Interviewer: What chemical problem does this site pose? The target is a DUF5659 domain-containing protein from Bacteria, possibly one domain of it, and the binder is a nanobody. Residues are numbered sequentially along each chain.
Target sequence: MSNKKYAYNYDIEECNQLFKRGVFPIGCGKHNKTGNVFLVFCVSSRYLKVLNDIRFINSQGAENNRTPR
Starting nanobody: QVQLQESGGGLVQPGGSLRLSCAASGDTSSIAEYGWYRQAPGHQRELVAVKFSNGATAYTESVKGRFTISRDNARKMVYLQMNSLKPEDTAVYYCNARDYRLTSGGVEKYDYWGQGTQVTVSS

Backbone model:
């Protein structure tokens, strides 16, 4: 099994938004240096498409849709 | 605190190539992913490429096979190699880094953005 076929997502709020859109993890882990928990997703076109949609929506809510300032 | 600065944008003919660079400075030890986004005039900002902490990469369909994200950890650099450029690739390209920190109140998310670099593909 290739590690390069899996994405680690550390953003729990983003992961919940993925779940609501039918994108589910295959596992979880913990970074041995930082202690941060991450969820593991298969890298796929659906994963990136849904992720892009989530990140667009979040940027409208948080930052006037552009870079800060 | 992390600062990002892009360079390498410019004017190029269709079919040409450019290499964008993103220099990261500050405390980069806990950054979970680097990404490149782009925004054309009148369009929404879109995710182009991501390099995850485990080394995996992902690309939006319109650039897959043409663009490659890479990282030089020693130099704190992130790159976007753009080949076979098309007029529809014209946009301001932004480097992004995401950092997550444990606090007493939970995990705080930090998004860092560069100022952007213009890429124009025109004959």

Designer: The target mixes two kinds of surface. One is greasy and aromatic, with Y8, Y10, V43, Y47 and L48. The other is charged, with the acids D11 and E14 close to the base R55. A binder has to suit both at once. In the starting design, the binder's E33 forms a salt bridge with R55 and its K109 one with D11, while F52 and Y100 lie against the aromatic side. Structures and outcomes alike here are computed, judged at the modelled interface and not measured, so whether any of these designs really binds is unknown.

Interviewer: The first mutant is N54L+R98W. What do those residues do beforehand?

Designer: N54, in CDR2, hydrogen-bonds to the backbone of target Y6 and rests on Y8. R98, in CDR3, forms salt bridges with D11 and E14 but also sits near R55, a like charge. With both substitutions, predicted binding is stronger, so this mutant becomes the baseline. L54 now lies against A7 and Y8, and W98 against R55. The whole pose shifts, and F52 gains contacts with V43 and Y47. Trading polar groups for greasy ones probably suits this surface, but the pair can't be credited separately.

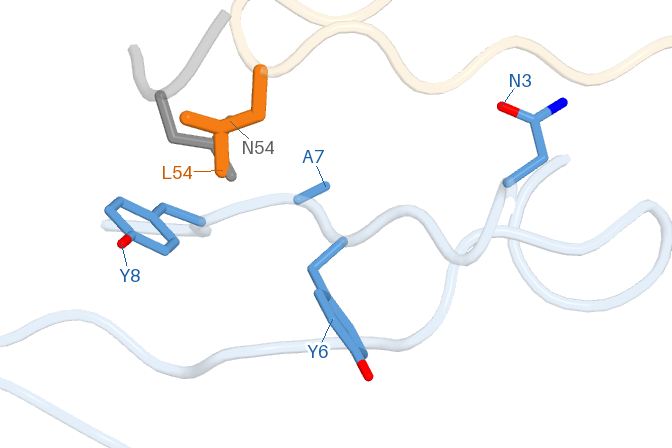
N54L in close-up, with the old side chain in gray, the new one in orange and target residues N3, Y6, A7 and Y8 in blue. Dashes in these pictures mark polar contacts in a single prediction; the text goes by what most predictions agree on, which may be fewer bonds.

Interviewer: Next, L102G. Where is L102?

Designer: In CDR3, against the target's Y10, H31 and T34. The modelled interface deteriorates, and the baseline stays. The mutant has no reliable pose, so there are no new contacts to read. Glycine has no side chain to cover those three residues, which is the likely loss.

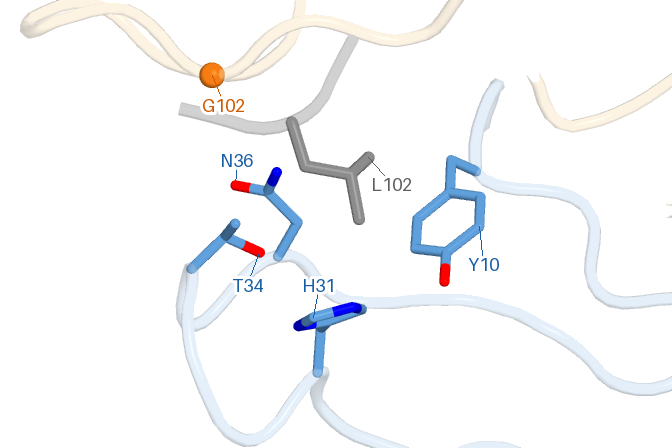
L102G beside target residues Y10, H31, T34 and N36.

Interviewer: What about a larger side chain there, L102F?

Designer: It replaces the same leucine, with the same three neighbours. The predicted effect is negative, and the substitution is dropped. F102 still reaches Y10 and T34, and adds N36, but loses H31. Nearby, Y100 loses hydrogen bonds to N9 and R55, and the backbone of T103 loses its bond to N36. The bulkier ring may be disturbing its neighbours in the loop.

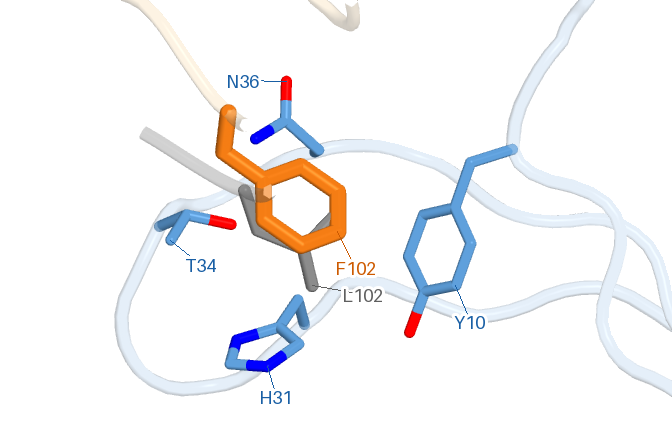
L102F beside target residues Y10, H31, T34 and N36.

Interviewer: Moving to CDR2, F52L. What does F52 touch?

Designer: The target's A7, V43 and Y47, a greasy patch. By the model, this mutant is far less likely to bind, and the baseline is unchanged. No trustworthy pose comes back. Leucine is greasy too, so the loss probably reflects the missing size and aromatic ring.

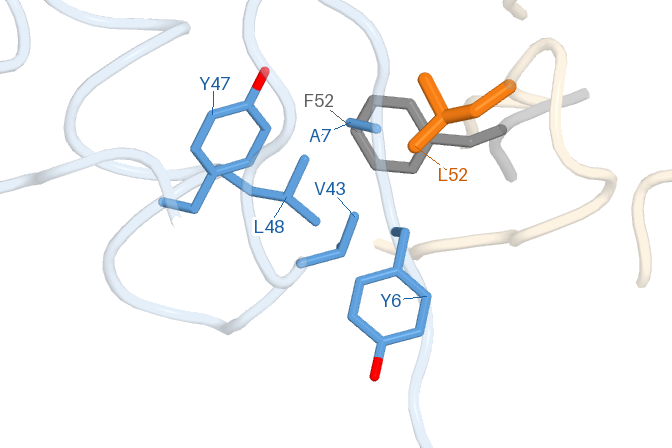
F52L beside target residues Y6, A7, V43, Y47 and L48.

Interviewer: Then a double mutant, A56L+S104T.

Designer: A56, in CDR2, touches K5 and V43 of the target. S104, in CDR3, only grazes T34. Predicted binding is much weaker, and neither substitution is kept. The pose is unreliable, so the contacts don't say which change is to blame. Leucine may simply be too bulky at 56.

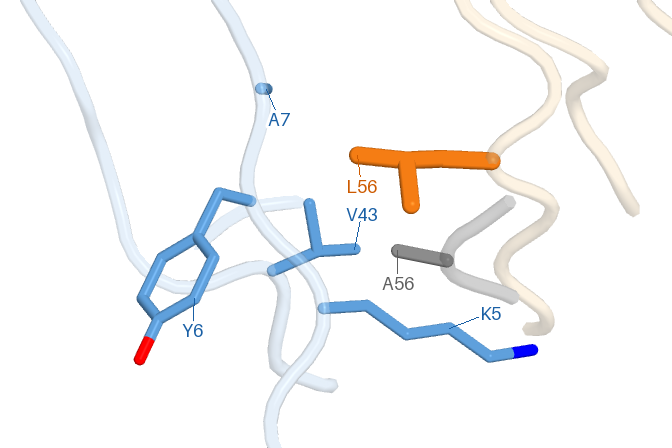
A56L beside target residues K5, Y6, A7 and V43.

Interviewer: Another pair, A56P+W98R. What is at stake?

Designer: The same small alanine against K5 and V43, plus the tryptophan that lies on R55. The modelled interface deteriorates sharply, so the baseline holds. Again the model settles on no dependable pose. Putting arginine back at 98 places a positive charge near R55, a plausible cost, but proline changes at the same time and the two can't be separated here.

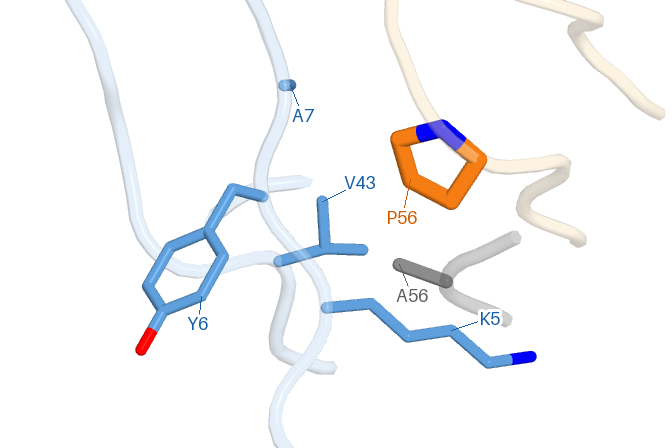
A56P beside target residues K5, Y6, A7 and V43.

Interviewer: Back to CDR3 with L102P.

Designer: L102 is still the leucine covering Y10, H31 and T34. The predicted effect is negative, and proline is not carried forward. With no firm pose, the contacts can't explain it. Proline is smaller and more rigid than leucine, so it may fill the space less well.

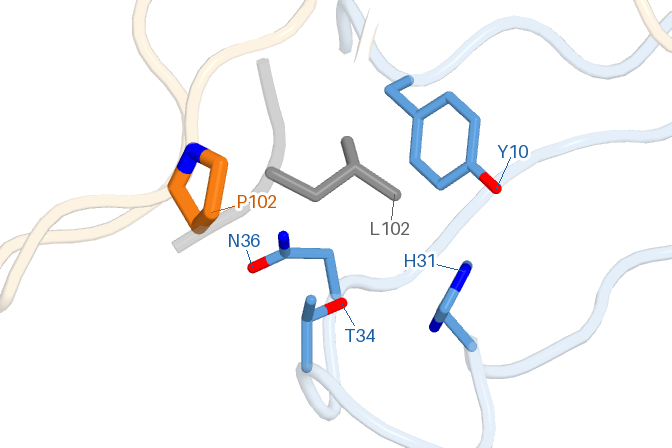
L102P beside target residues Y10, H31, T34 and N36.

Interviewer: What does L54G+W98Y put at risk?

Designer: Both residues that arrived with the first mutant: L54, against A7 and Y8, and W98, against R55. This mutant is less likely to bind, by the model, and the baseline keeps both. No pose is clear enough to interpret. Both changes remove greasy surface, which probably matters, but their shares are unknown.

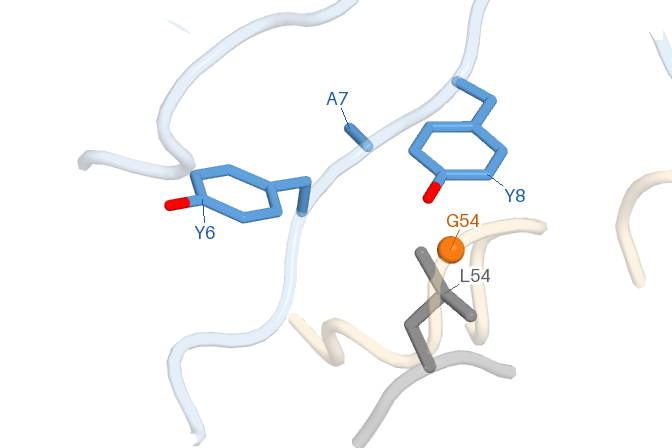
L54G beside target residues Y6, A7 and Y8.

Interviewer: Now the charged side: K109R+D111T.

Designer: K109, in CDR3, forms salt bridges with the target's D11 and E14, though it also sits near the like-charged R55. D111 has no lasting contact with the target. Predicted binding drops heavily, and the baseline stands. The mutant's pose is uncertain. Arginine keeps the positive charge, so charge alone doesn't explain the result, and the D111 change clouds it further.

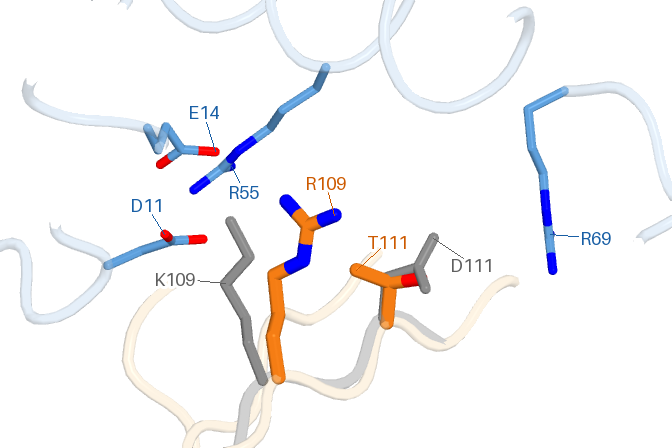
K109R and D111T, laid onto the earlier design's pose, near target residues D11, E14, R55 and R69.

Interviewer: And G55W+K109H?

Designer: G55, in CDR2, makes no lasting contact with the target, while K109 holds the two acids. The predicted effect is strongly negative, and both substitutions are set aside. There is no solid pose to examine. Histidine is usually uncharged near neutral pH, so it may hold D11 and E14 less well, but the large tryptophan at 55 could equally be at fault.

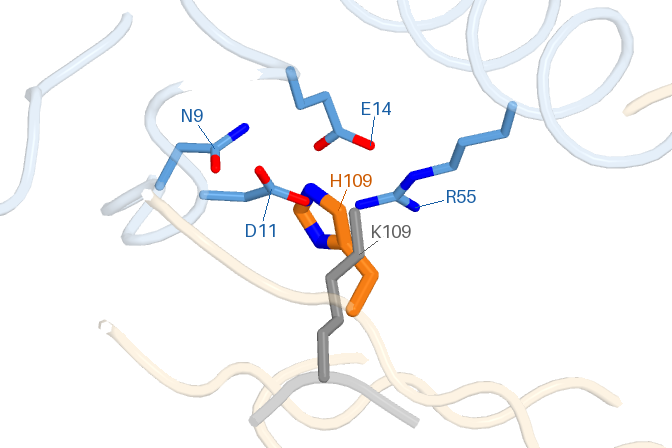
K109H, laid onto the earlier design's pose, near target residues N9, D11, E14 and R55.

Interviewer: V107W is a single change. What does V107 touch?

Designer: Y10 and N36 of the target, from CDR3. The modelled interface worsens greatly, and valine remains in the baseline. The model offers no pose to rely on. Tryptophan is much larger than valine, so it probably doesn't fit in the same space.

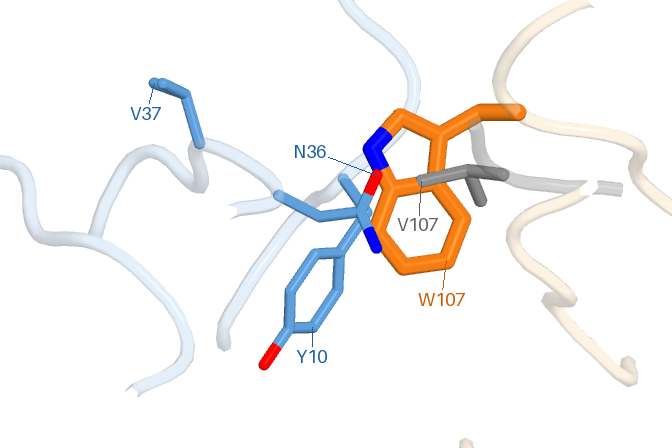
V107W, laid onto the earlier design's pose, near target residues Y10, N36 and V37.

Interviewer: G55R+S104D introduces two charges.

Designer: Into quiet places: G55 has no lasting target contact, and S104 makes only a slight one with T34. Even so, the mutant is far less likely to bind, by the model, and the baseline is unaltered. The pose is not dependable, and the old contacts don't explain so large a drop.

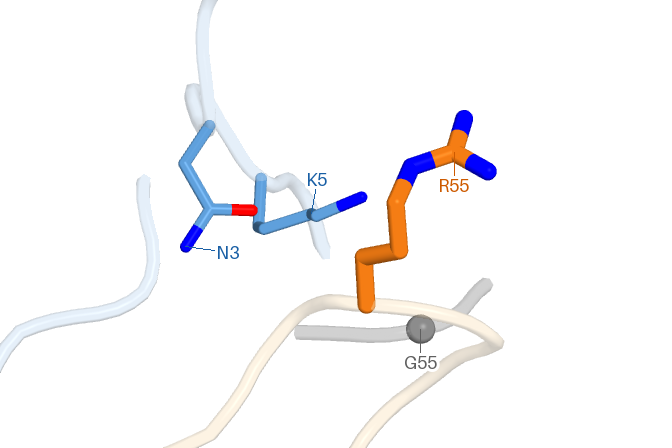
G55R, laid onto the earlier design's pose, near target residues N3 and K5.

Interviewer: A56G takes a single methyl group away. Does A56 still have the same neighbours?

Designer: Yes, K5 and V43. Predicted binding is much weaker, and alanine stays. This substitution is alone, so the loss belongs to position 56. The pose is unclear, but glycine gives up the small greasy contact and makes the loop more flexible, either of which could hurt.

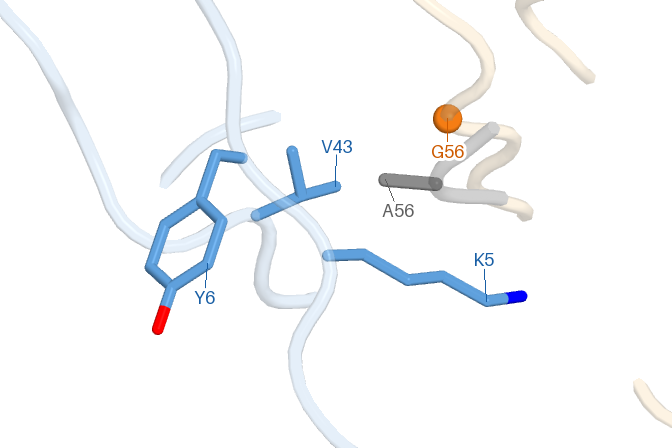
A56G beside target residues K5, Y6 and V43.

Interviewer: L102I barely alters size or greasiness. How does it fare?

Designer: L102 starts from the same contacts with Y10, H31 and T34. The predicted effect is strongly negative, and leucine is retained. No reliable pose emerges. Since isoleucine is just as greasy and just as large, the position seems to depend on leucine's particular shape.

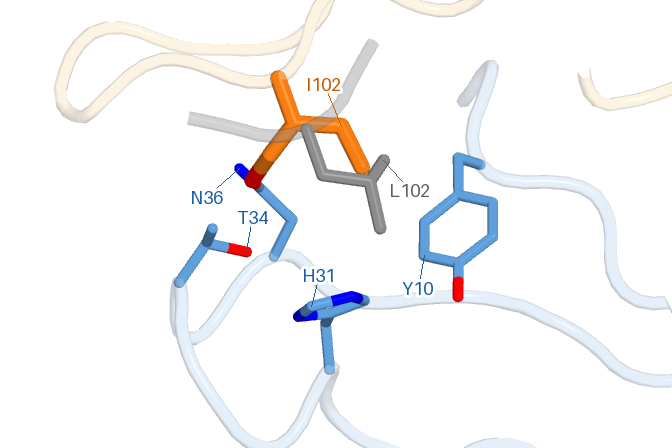
L102I beside target residues Y10, H31, T34 and N36.

Interviewer: Next, A58G.

Designer: A58, in CDR2, touches the target's L48. Here the modelled interface improves, and the mutant becomes the new baseline. G58 makes only light contact with V43 and L48, and F52 loses its contact with Y47. The listed contacts shrink, so they don't explain the gain. Less bulk may let the loop settle better.

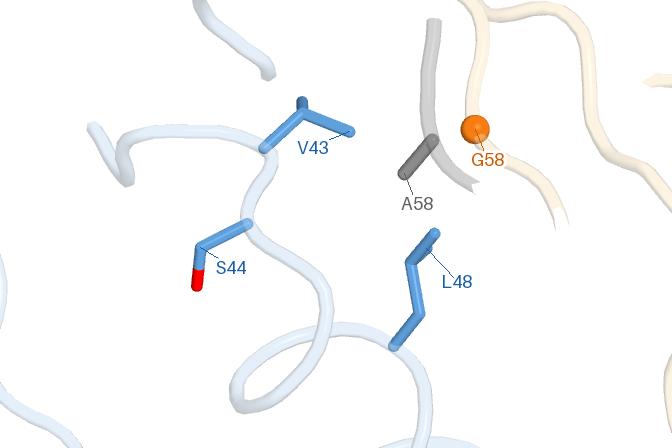
A58G beside target residues V43, S44 and L48.

Interviewer: And D99A, in CDR3?

Designer: D99 has no lasting contact with the target, and neither does A99. Predicted binding is stronger, so the baseline now carries this substitution too. Y100 loses a hydrogen bond to R55 and L102 loses T34, so the contacts again leave the gain unexplained. Removing a negative charge that has no partner on the target is one possible reason.

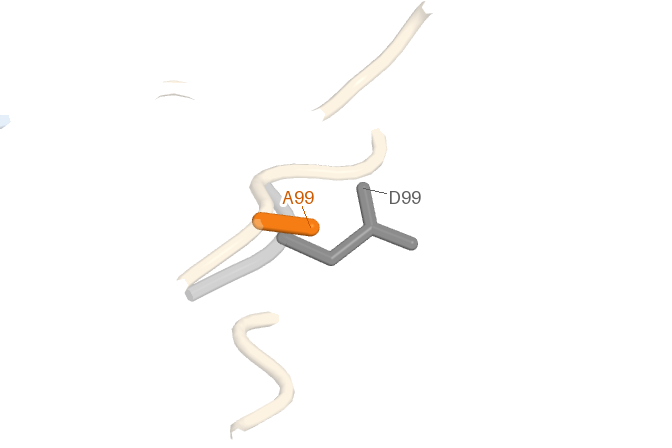
D99A, with no target residue close enough to be drawn.

Interviewer: A56V+T103H changes two contact residues.

Designer: A56 touches K5 and V43, and the backbone of T103 hydrogen-bonds to N36. By the model, this mutant is far less likely to bind, and the baseline is kept. Yet V56 touches K4, K5 and V43, and H103 keeps its backbone bond. L102 regains T34, G106 gains a backbone bond to N36, and D111 gains a salt bridge with R66. More contacts come with a much worse result, and nothing in them explains why.

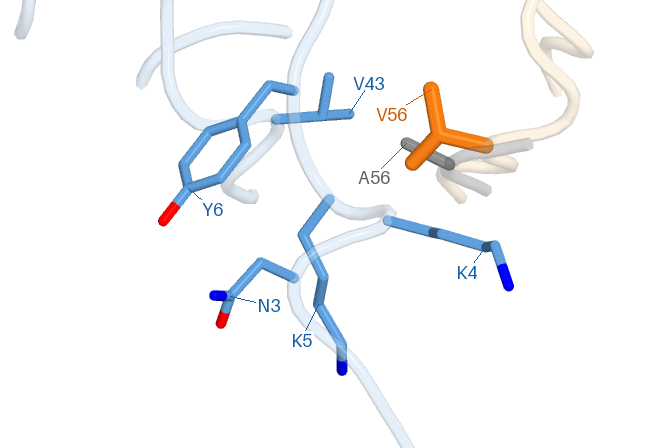
A56V beside target residues N3, K4, K5, Y6 and V43.

Interviewer: Then F52Y+A56W, two aromatic side chains.

Designer: F52 now lies against A7, V43, Y47 and L48, and A56 against K5 and V43. The modelled interface deteriorates badly, and the baseline is untouched. Y52 keeps only A7 and V43, while W56 meets K5 and Y6. The backbone of T57 gains a bond to K5 and E61 one to S45, but Y37 loses its bond to N52. Tyrosine's polar hydroxyl may suit the greasy patch poorly, though W56 shares the blame.

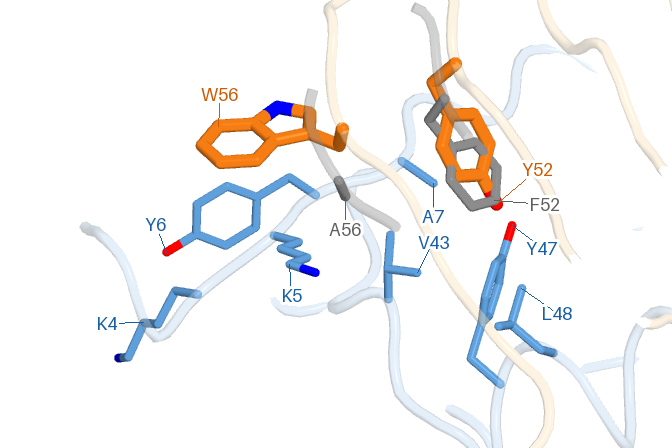
F52Y and A56W beside target residues K4, K5, Y6, A7, V43, Y47 and L48.

Interviewer: W98R on its own restores the original residue. What is W98 doing?

Designer: It lies against R55. The predicted effect is strongly negative, and tryptophan stays. R98 does form a salt bridge with E14, but it sits near the like-charged R55. K109 loses its own salt bridge with E14, and Y37 its bond to N52, while the backbone of L47 gains one to N52. Two basic residues are probably competing for one acid.

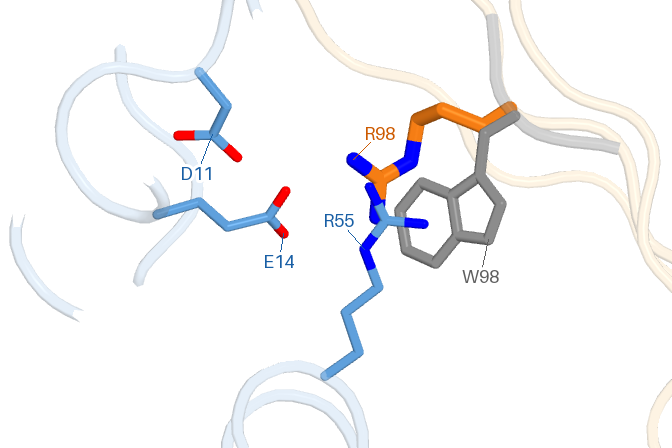
W98R beside target residues D11, E14 and R55.

Interviewer: So which design ends up best?

Designer: The baseline with N54L, R98W, A58G and D99A. Its predicted binding is much stronger than that of the starting design, and its modelled pose is confident.
Final nanobody: QVQLQESGGGLVQPGGSLRLSCAASGDTSSIAEYGWYRQAPGHQRELVAVKFSLGATGYTESVKGRFTISRDNARKMVYLQMNSLKPEDTAVYYCNAWAYRLTSGGVEKYDYWGQGTQVTVSS

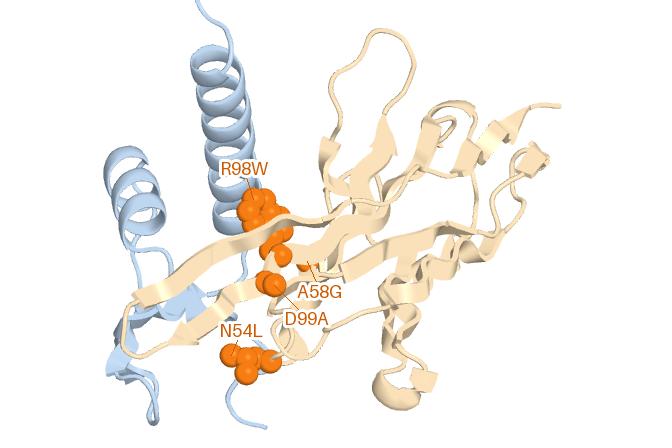
The whole final complex, with the target in pale blue, the binder in pale orange and the changed side chains as orange spheres.

Interviewer: What does this target want from a binder?

Designer: The predictions favor a greasy, closely fitted CDR2 and CDR3, with a few well-placed charges. At 52 they favor phenylalanine, against A7, V43, Y47 and L48: leucine alone fails, and tyrosine fails alongside another change. At 102 they favor leucine over glycine, phenylalanine, proline and isoleucine, each tried alone. Valine at 107 should not become tryptophan.

Position 56 wants alanine. Glycine fails alone, and leucine, proline, valine and tryptophan all fail in pairs. Position 98 wants tryptophan against R55: arginine fails there alone, while tyrosine is tested only in a pair. Leucine at 54 looks helpful, but it is never isolated.

For charge, the final model has E33 paired with R55, and K109 with D11 and E14. Keeping lysine at 109 is the cautious choice, since arginine and histidine fail only alongside other changes. Glycine at 58 and alanine at 99 are favored, for reasons the contacts don't show. Avoid a second basic residue near R55, extra bulk in tight places, and the assumption that more contacts mean stronger predicted binding.